# Fitting a helical minibinder to an Lsr2 family protein

Let's begin with a tryptophan. It sits on a strand of our target, an Lsr2 family protein from Streptosporangiaceae, in a site where aromatic rings and prolines mix with charged side chains.

Here is the target: MSLFRCGRFPSGEWPIRTSAGIVWFRDGQAEVDADSGLAAALREVPAVFGIIEDGVTEPPTEPPTEPSTETPTGTPEVPERPAQSAVKAAWVDYAVACGADPGEAEALTKPELIERYGSQ

And here is our starting binder, 72 residues long: SNYFYEMREMARLAEEVLREAAEKLKDYPKYRSYVDAMVKEKLKRAKSLKEFEDFLAPVRDFIPDLIADAEN

The two are predicted to dock like this:
């Protein structure tokens, strides 16, 4: 399951049309199967809707050179393990959050990332 | 309290917003289709006139944002 947030409509129940059907956002949130056509279709909705997928953020354009703000968003001590079906980029981000060097994490294959970091 | 009055009034308000969207988004039919779907699908599920009125206000406010995005 993946959580999508809609910043444009942060409260109430909102039906958003996608190429794969209607997705209902409740209080700015919708849960859909991460591997479903609905999840892919939500990523295609115009940016003016303010829809973002929680837990799938592109890294900043550069590594942070300044400390991040301390606001944890319900994350425990270690970032959540990605699904085995998640893209390699998600596994690289997970490995880096666990202390891996980004260049080394990108050099590993997805199966190697899963084997090395996914047993936790 | 009057279920039939509320349903009739919600349908009338939906028609007003759909007409407004048809006029204001006439050059942007893809964006209009998003507004049409929001209004029509919410109308099917809204449980009270107040719920639907509270929903329509931000839909109307969204139309200018769609126009601005379409025109870049």
């Amino acid at each position: 399951m993946s959580l999508f947030r809609c910043g444009r409509f942060p409260s109430g129940e909102w039906p958003i049309r996608t190429s794969a059907g209607i997705v209902w956002f409740r209080d700015g949130q919708a849960e859909v199967d991460a591997d479903s056509g609905l999840a892919a279709a939500l990523r295609e909705v115009p940016a003016v809707f303010g829809i973002i997928e929680d837990g799938v953020t592109e890294p900043p354009t550069e590594p942070p050179t300044e400390p991040s703000t301390e606001t944890p968003t319900g994350t425990p001590e270690v970032p959540e393990r990605p699904a085995q079906s998640a893209v390699k980029a998600a596994w690289v981000d997970y490995a880096v959050a666990c202390g891996a060097d980004p260049g080394e994490a990108e050099a590993l294959t997805k199966p190697e990332l899963i084997e090395r970091y996914g047993s936790q | 309290s009057n279920y039939f009055y509320e349903m009739r009034e919600m349908a009338r308000l939906a028609e007003e917003v759909l007409r407004e969207a048809a006029e204001k988004l006439k050059d942007y039919p893809k964006y209009r289709s998003y507004v049409d779907a929001m209004v029509k699908e919410k109308l099917k599920r809204a449980k009270s006139l107040k719920e639907f009125e509270d929903f329509l206000a931000p839909v109307r406010d969204f139309i200018p944002d769609l126009i601005a995005d379409a025109e870049n």

The binder's second and third helices cover that tryptophan, Trp14, along with the target's Phe9, Val48 and Phe49. Every structure and binding outcome here is computed, not measured. We compare each mutant with the parent, the best design so far, and carry forward only improvements.

## 1. A37S

In helix 2, the binder's Ala37 rests against target Arg17. The bottom line on A37S is that predicted binding is about the same. Serine keeps the contact and adds a hydrogen bond, which may only repay the cost of displacing water.

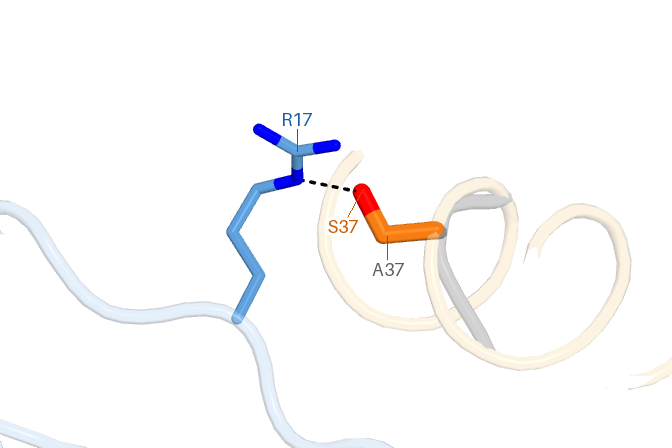
A37S beside target Arg17, with the old side chain gray, the new one orange and the target's residues blue. The close-ups each come from a single predicted structure, whose polar contacts are dashed; some don't hold up in repeat predictions, and the text doesn't count them.

## 2. R45M

Further along helix 2, Arg45 lies against target Trp24. For mutant R45M, modelled affinity is similar to the parent's. Methionine touches the same ring, suggesting that a long side chain serves here with or without a charge.

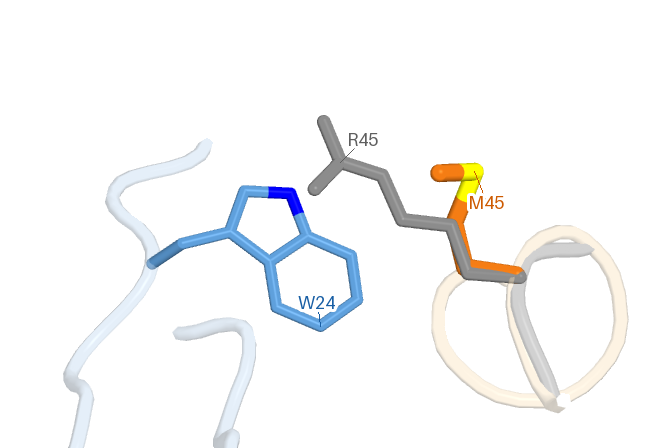
R45M beside target Trp24.

## 3. F62E

In helix 3, Phe62 nestles among the target's Arg8, Phe9, Val48 and Phe49. The predicted effect of F62E on affinity is severely detrimental. Glutamate forms a salt bridge with Arg8 and still meets Phe9, but loses Val48 and Phe49. An ion pair apparently cannot replace the ring's hydrophobic packing.

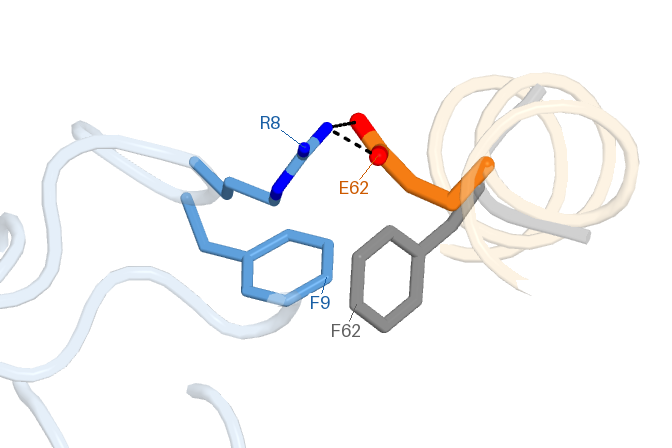
F62E with target Arg8 and Phe9.

## 4. Y34F+R45M

Tyr34, in helix 2, touches target Arg17, Pro46 and Phe49, while binder Arg45 meets target Trp24. If the binder is given Y34F+R45M, we expect it to bind worse. Those contacts all survive, and Phe34 adds target Val45, so they don't explain the loss. Since R45M alone is neutral, the cause may be the missing hydroxyl in this setting, or the combination.

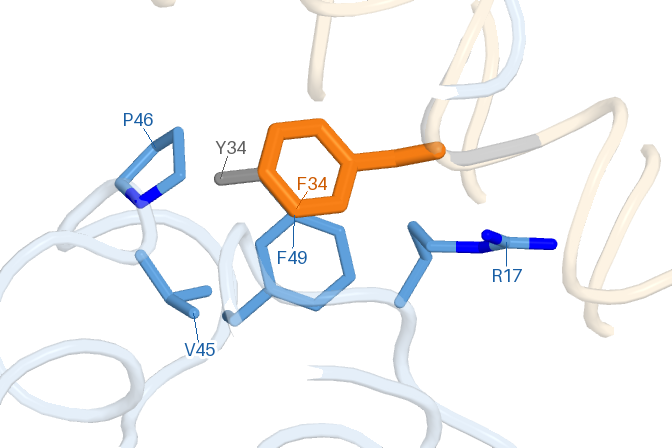
Y34F among target Arg17, Val45, Pro46 and Phe49.

## 5. K42R+F62M

Lys42, in helix 2, hydrogen-bonds to the backbone of target Glu13 and leans on Trp24; binder Phe62 covers the hydrophobic patch. With K42R+F62M in place, predicted binding falls. Arginine preserves lysine's contacts, but Met62 misses target Val48, and binder Met38 leaves target Trp14. Thinner packing may outweigh a new salt bridge from binder Arg45 to Glu13, though we cannot separate the mutations.

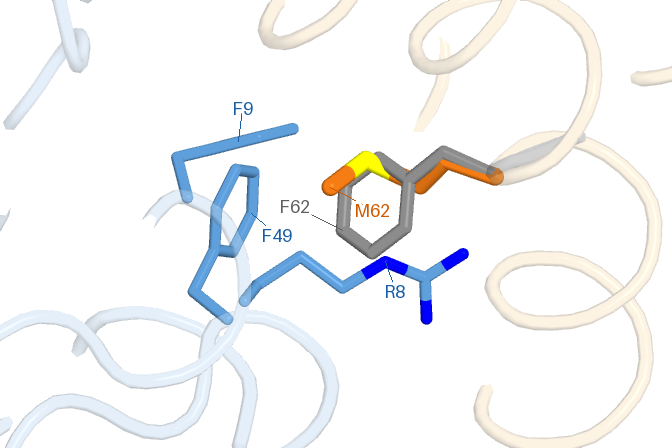
F62M with target Arg8, Phe9 and Phe49.

## 6. Y31F+E41P

Along helix 2, Tyr31 touches target Pro46, and Glu41 touches target Pro15 and Ile22. Should Y31F+E41P be made, recognition of the target is predicted to deteriorate. Both positions keep their partners, and Pro41 also reaches target Trp24. Proline may strain the helix, since it lacks a backbone amide hydrogen, but the lost tyrosine hydroxyl could matter too.

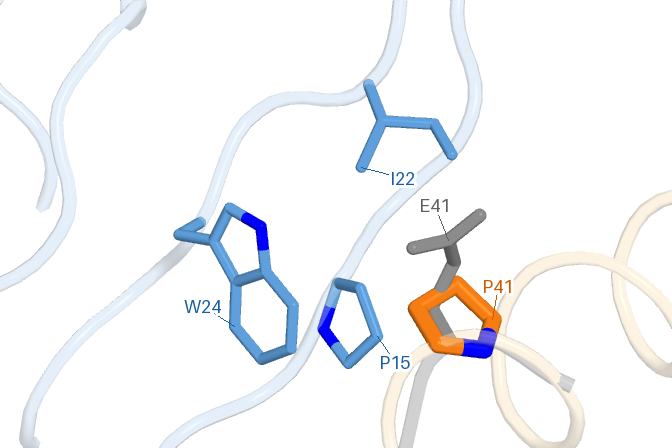
E41P with target Pro15, Ile22 and Trp24.

## 7. Y34K+F55H

Now take two binder rings: Tyr34, against target Arg17, Pro46 and Phe49, and helix 3's Phe55, against target Trp14 and Pro15. The bottom line on Y34K+F55H is much poorer predicted binding. This mutant cannot be placed reliably, so its contacts are unknown. Making both positions more polar plausibly removes hydrophobic support from both helices.

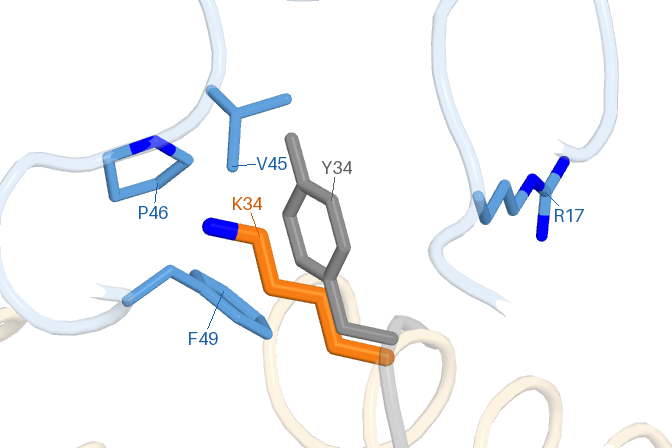
Y34K laid onto the parent's pose, with target Arg17, Val45, Pro46 and Phe49.

## 8. K30V

Lys30, early in helix 2, has no lasting contact with the target. For mutant K30V, computed affinity is higher than the parent's. The binder shifts, and Val30 meets target Glu115. Binder Ser33 gains a hydrogen bond to target Arg17, and binder Tyr34 reaches target Val45, so the benefit may come from this resettling as much as from valine itself. K30V carries forward into our new parent.

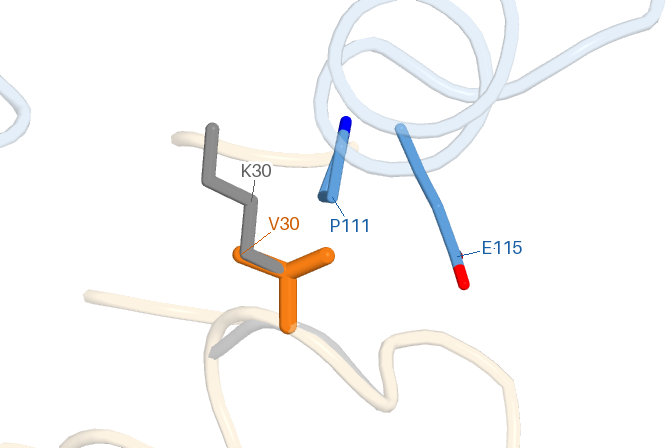
K30V with target Pro111 and Glu115.

## 9. F55L

In this parent, binder Phe55 rests on target Trp14. The expected effect of F55L on affinity is detrimental. Leucine only grazes the tryptophan, and although binder Glu41 picks up target Trp24, that seems a poor trade for a broad aromatic contact.

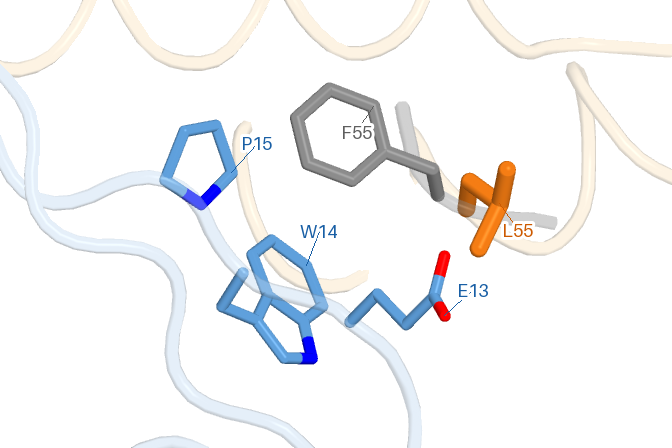
F55L with target Glu13, Trp14 and Pro15.

## 10. Y28I+A70M

Tyr28, in a binder loop, touches target Thr109, while Ala70, late in helix 3, touches target Pro111. Given Y28I+A70M, the binder is predicted to hold the target less well. The pose moves, and neither new residue keeps a stable contact. These peripheral contacts may help seat the binder, but we cannot blame either mutation alone.

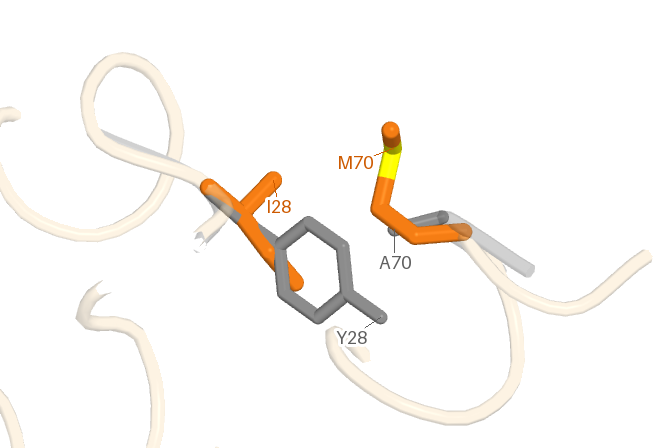
A70M and Y28I, with no target residue near enough to draw.

## 11. E41D+P58G

Binder Glu41 lies against target Pro15 and Ile22, and Pro58, within helix 3, against target Trp14. With E41D+P58G in place, modelled binding rises. Asp41 keeps both partners and adds a salt bridge to target Arg17, while Gly58 hardly reaches Trp14.

The pose shifts too. Helix 1 brings Phe4 and Met7 onto target Glu115, and binder Tyr31 gains target Val48, as binder Ser33 and Tyr34 release Arg17. The salt bridge, the removal of a helical proline, or both may be responsible. Both mutations join K30V in the parent.

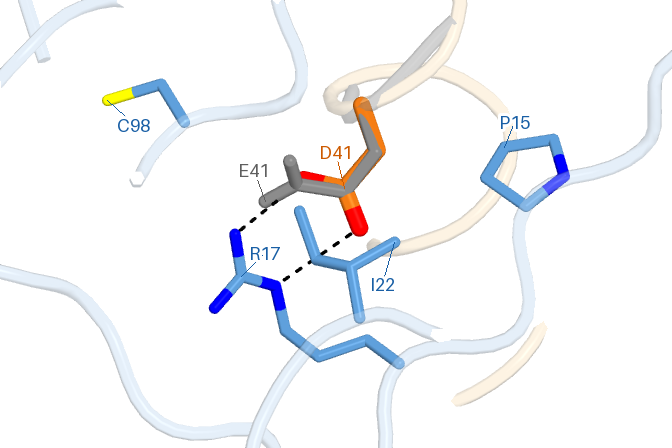
E41D with target Pro15, Arg17, Ile22 and Cys98.

## 12. F62S

Binder Phe62 still sits among target Arg8, Phe9, Val48 and Phe49. Should F62S be made, we expect recognition to deteriorate sharply. Serine retains only Arg8 and Phe9, and binder Met38 also loses Phe49. Binder Leu66 picks up Arg8 and Phe49, but probably cannot fill the space the ring leaves.

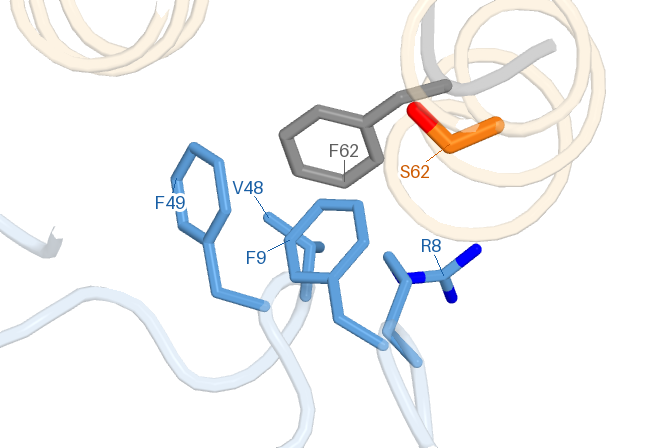
F62S with target Arg8, Phe9, Val48 and Phe49.

## 13. D69L

Near the end of helix 3, Asp69 touches target Val48. The bottom line on D69L is far poorer computed binding. Leucine still meets Val48, but binder Phe62 no longer does. Leucine looks a natural partner for valine, yet it may disturb the ring's packing; the contacts hardly explain so large a loss.

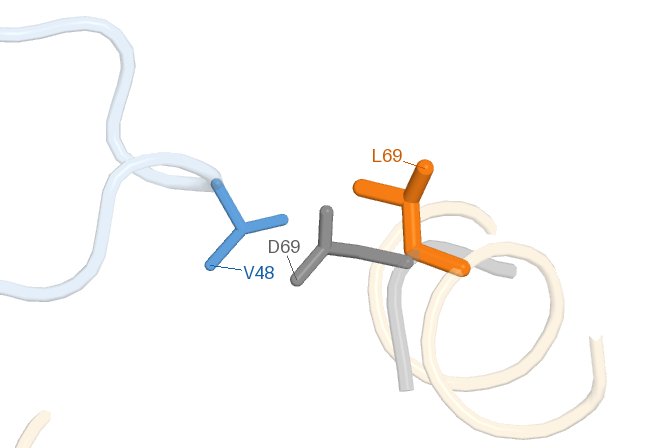
D69L beside target Val48.

## 14. D41M

Binder Asp41 pairs with target Arg17 and touches Pro15 and Ile22. For mutant D41M, predicted affinity is lower than the parent's. Methionine keeps the packing but cannot form the salt bridge. The pose shifts, returning binder Ser33 and Tyr34 to Arg17 and pulling binder Phe4 and Met7 off target Glu115. This suggests that the short acid helps hold the parent's orientation.

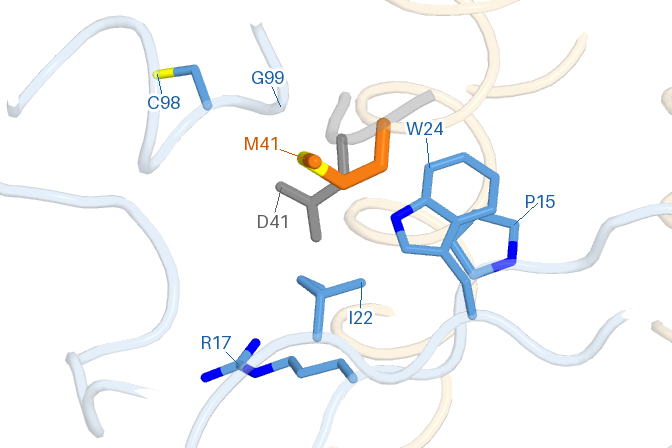
D41M with target Pro15, Arg17, Ile22, Trp24, Cys98 and Gly99.

## 15. Y34F

Binder Tyr34 now contacts target Val45, Pro46 and Phe49. As for the effect of Y34F on affinity, essentially none is expected. Phenylalanine keeps all three partners, so the ring seems sufficient here. In mutant 4, this mutation comes with R45M and replaces a tyrosine touching target Arg17, and either could explain the difference.

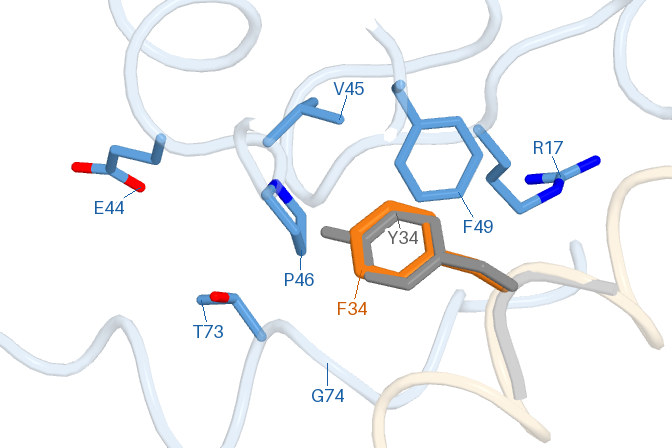
Y34F with nearby target residues, including Arg17, Val45, Pro46 and Phe49.

## 16. M7E

In helix 1, Met7 lies against target Glu115 and Arg116. If the binder is given M7E, it is predicted to bind worse. Glutamate finds no steady partner and the pose shifts: binder Phe4 leaves Glu115, and the backbone of binder Ala46 loses its hydrogen bond to Arg116. Repulsion from Glu115 is a plausible cause.

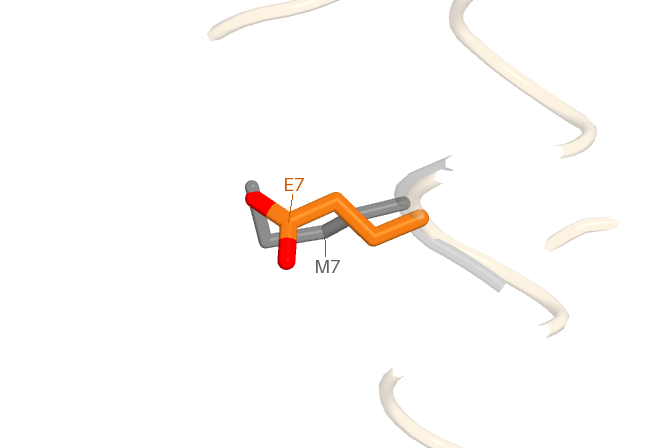
M7E, with no target residue close enough to show.

## 17. G58L+F62D

Binder Gly58 just brushes target Trp14, while binder Phe62 spans target Arg8, Phe9, Val48 and Phe49. With G58L+F62D in place, predicted binding falls steeply. In a shifted pose, leucine settles against Trp14, but aspartate keeps only Arg8, forming a salt bridge. The other Phe62 mutants make the lost ring our likeliest explanation, though G58L is never tested alone.

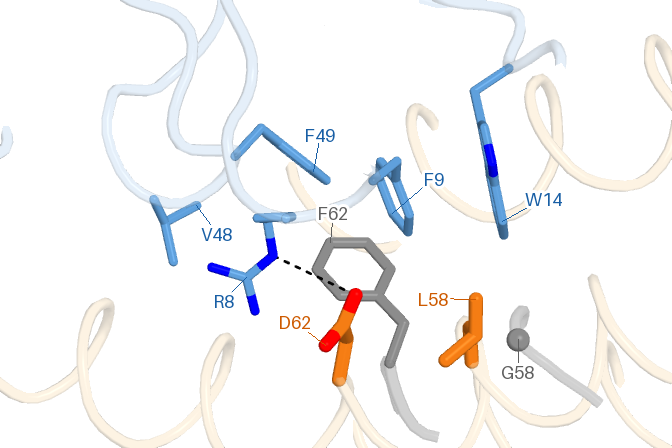
F62D and G58L with target Arg8, Phe9, Trp14, Val48 and Phe49.

## What this target wants

Our best design is K30V+E41D+P58G. It is predicted to bind far better than the start, with a confidently modelled interface.

Here is its sequence: SNYFYEMREMARLAEEVLREAAEKLKDYPVYRSYVDAMVKDKLKRAKSLKEFEDFLAGVRDFIPDLIADAEN

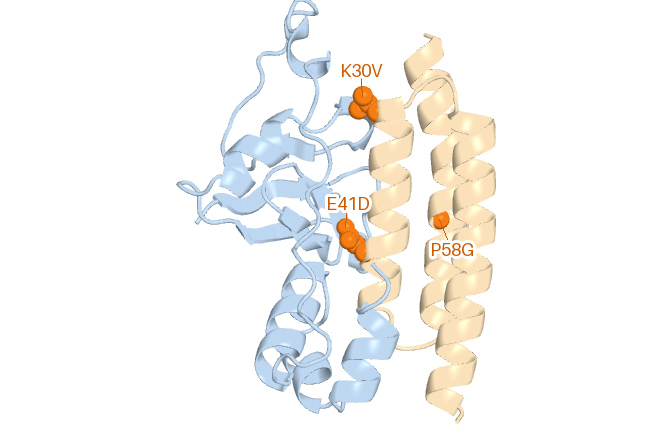
The final complex, with the target pale blue, the binder pale orange and the side chains changed by K30V+E41D+P58G as orange spheres.

So what do the predictions favor? First, aromatic rings over the target's hydrophobic surface: binder Phe62 on target Phe9, Val48 and Phe49, and binder Phe55 on target Trp14. At binder position 34, either tyrosine or phenylalanine suits target Pro46 and Phe49 in the final pose.

Around that core, they favor a binder with Asp41 facing target Arg17, introduced together with Gly58, and with Met7 against target Glu115 and Arg116. They also prefer valine to lysine at binder position 30, although its own contact does not persist in the final model. Serine at 37 and methionine at 45 are each tolerated in the starting binder.

Finally, the predictions argue against small or acidic residues at binder position 62, an acid at 7, and leucine at 55 or 69. Proline at 41 is suspect, though tested only in a pair. And in these models, a new salt bridge never makes up for losing the ring of binder Phe62.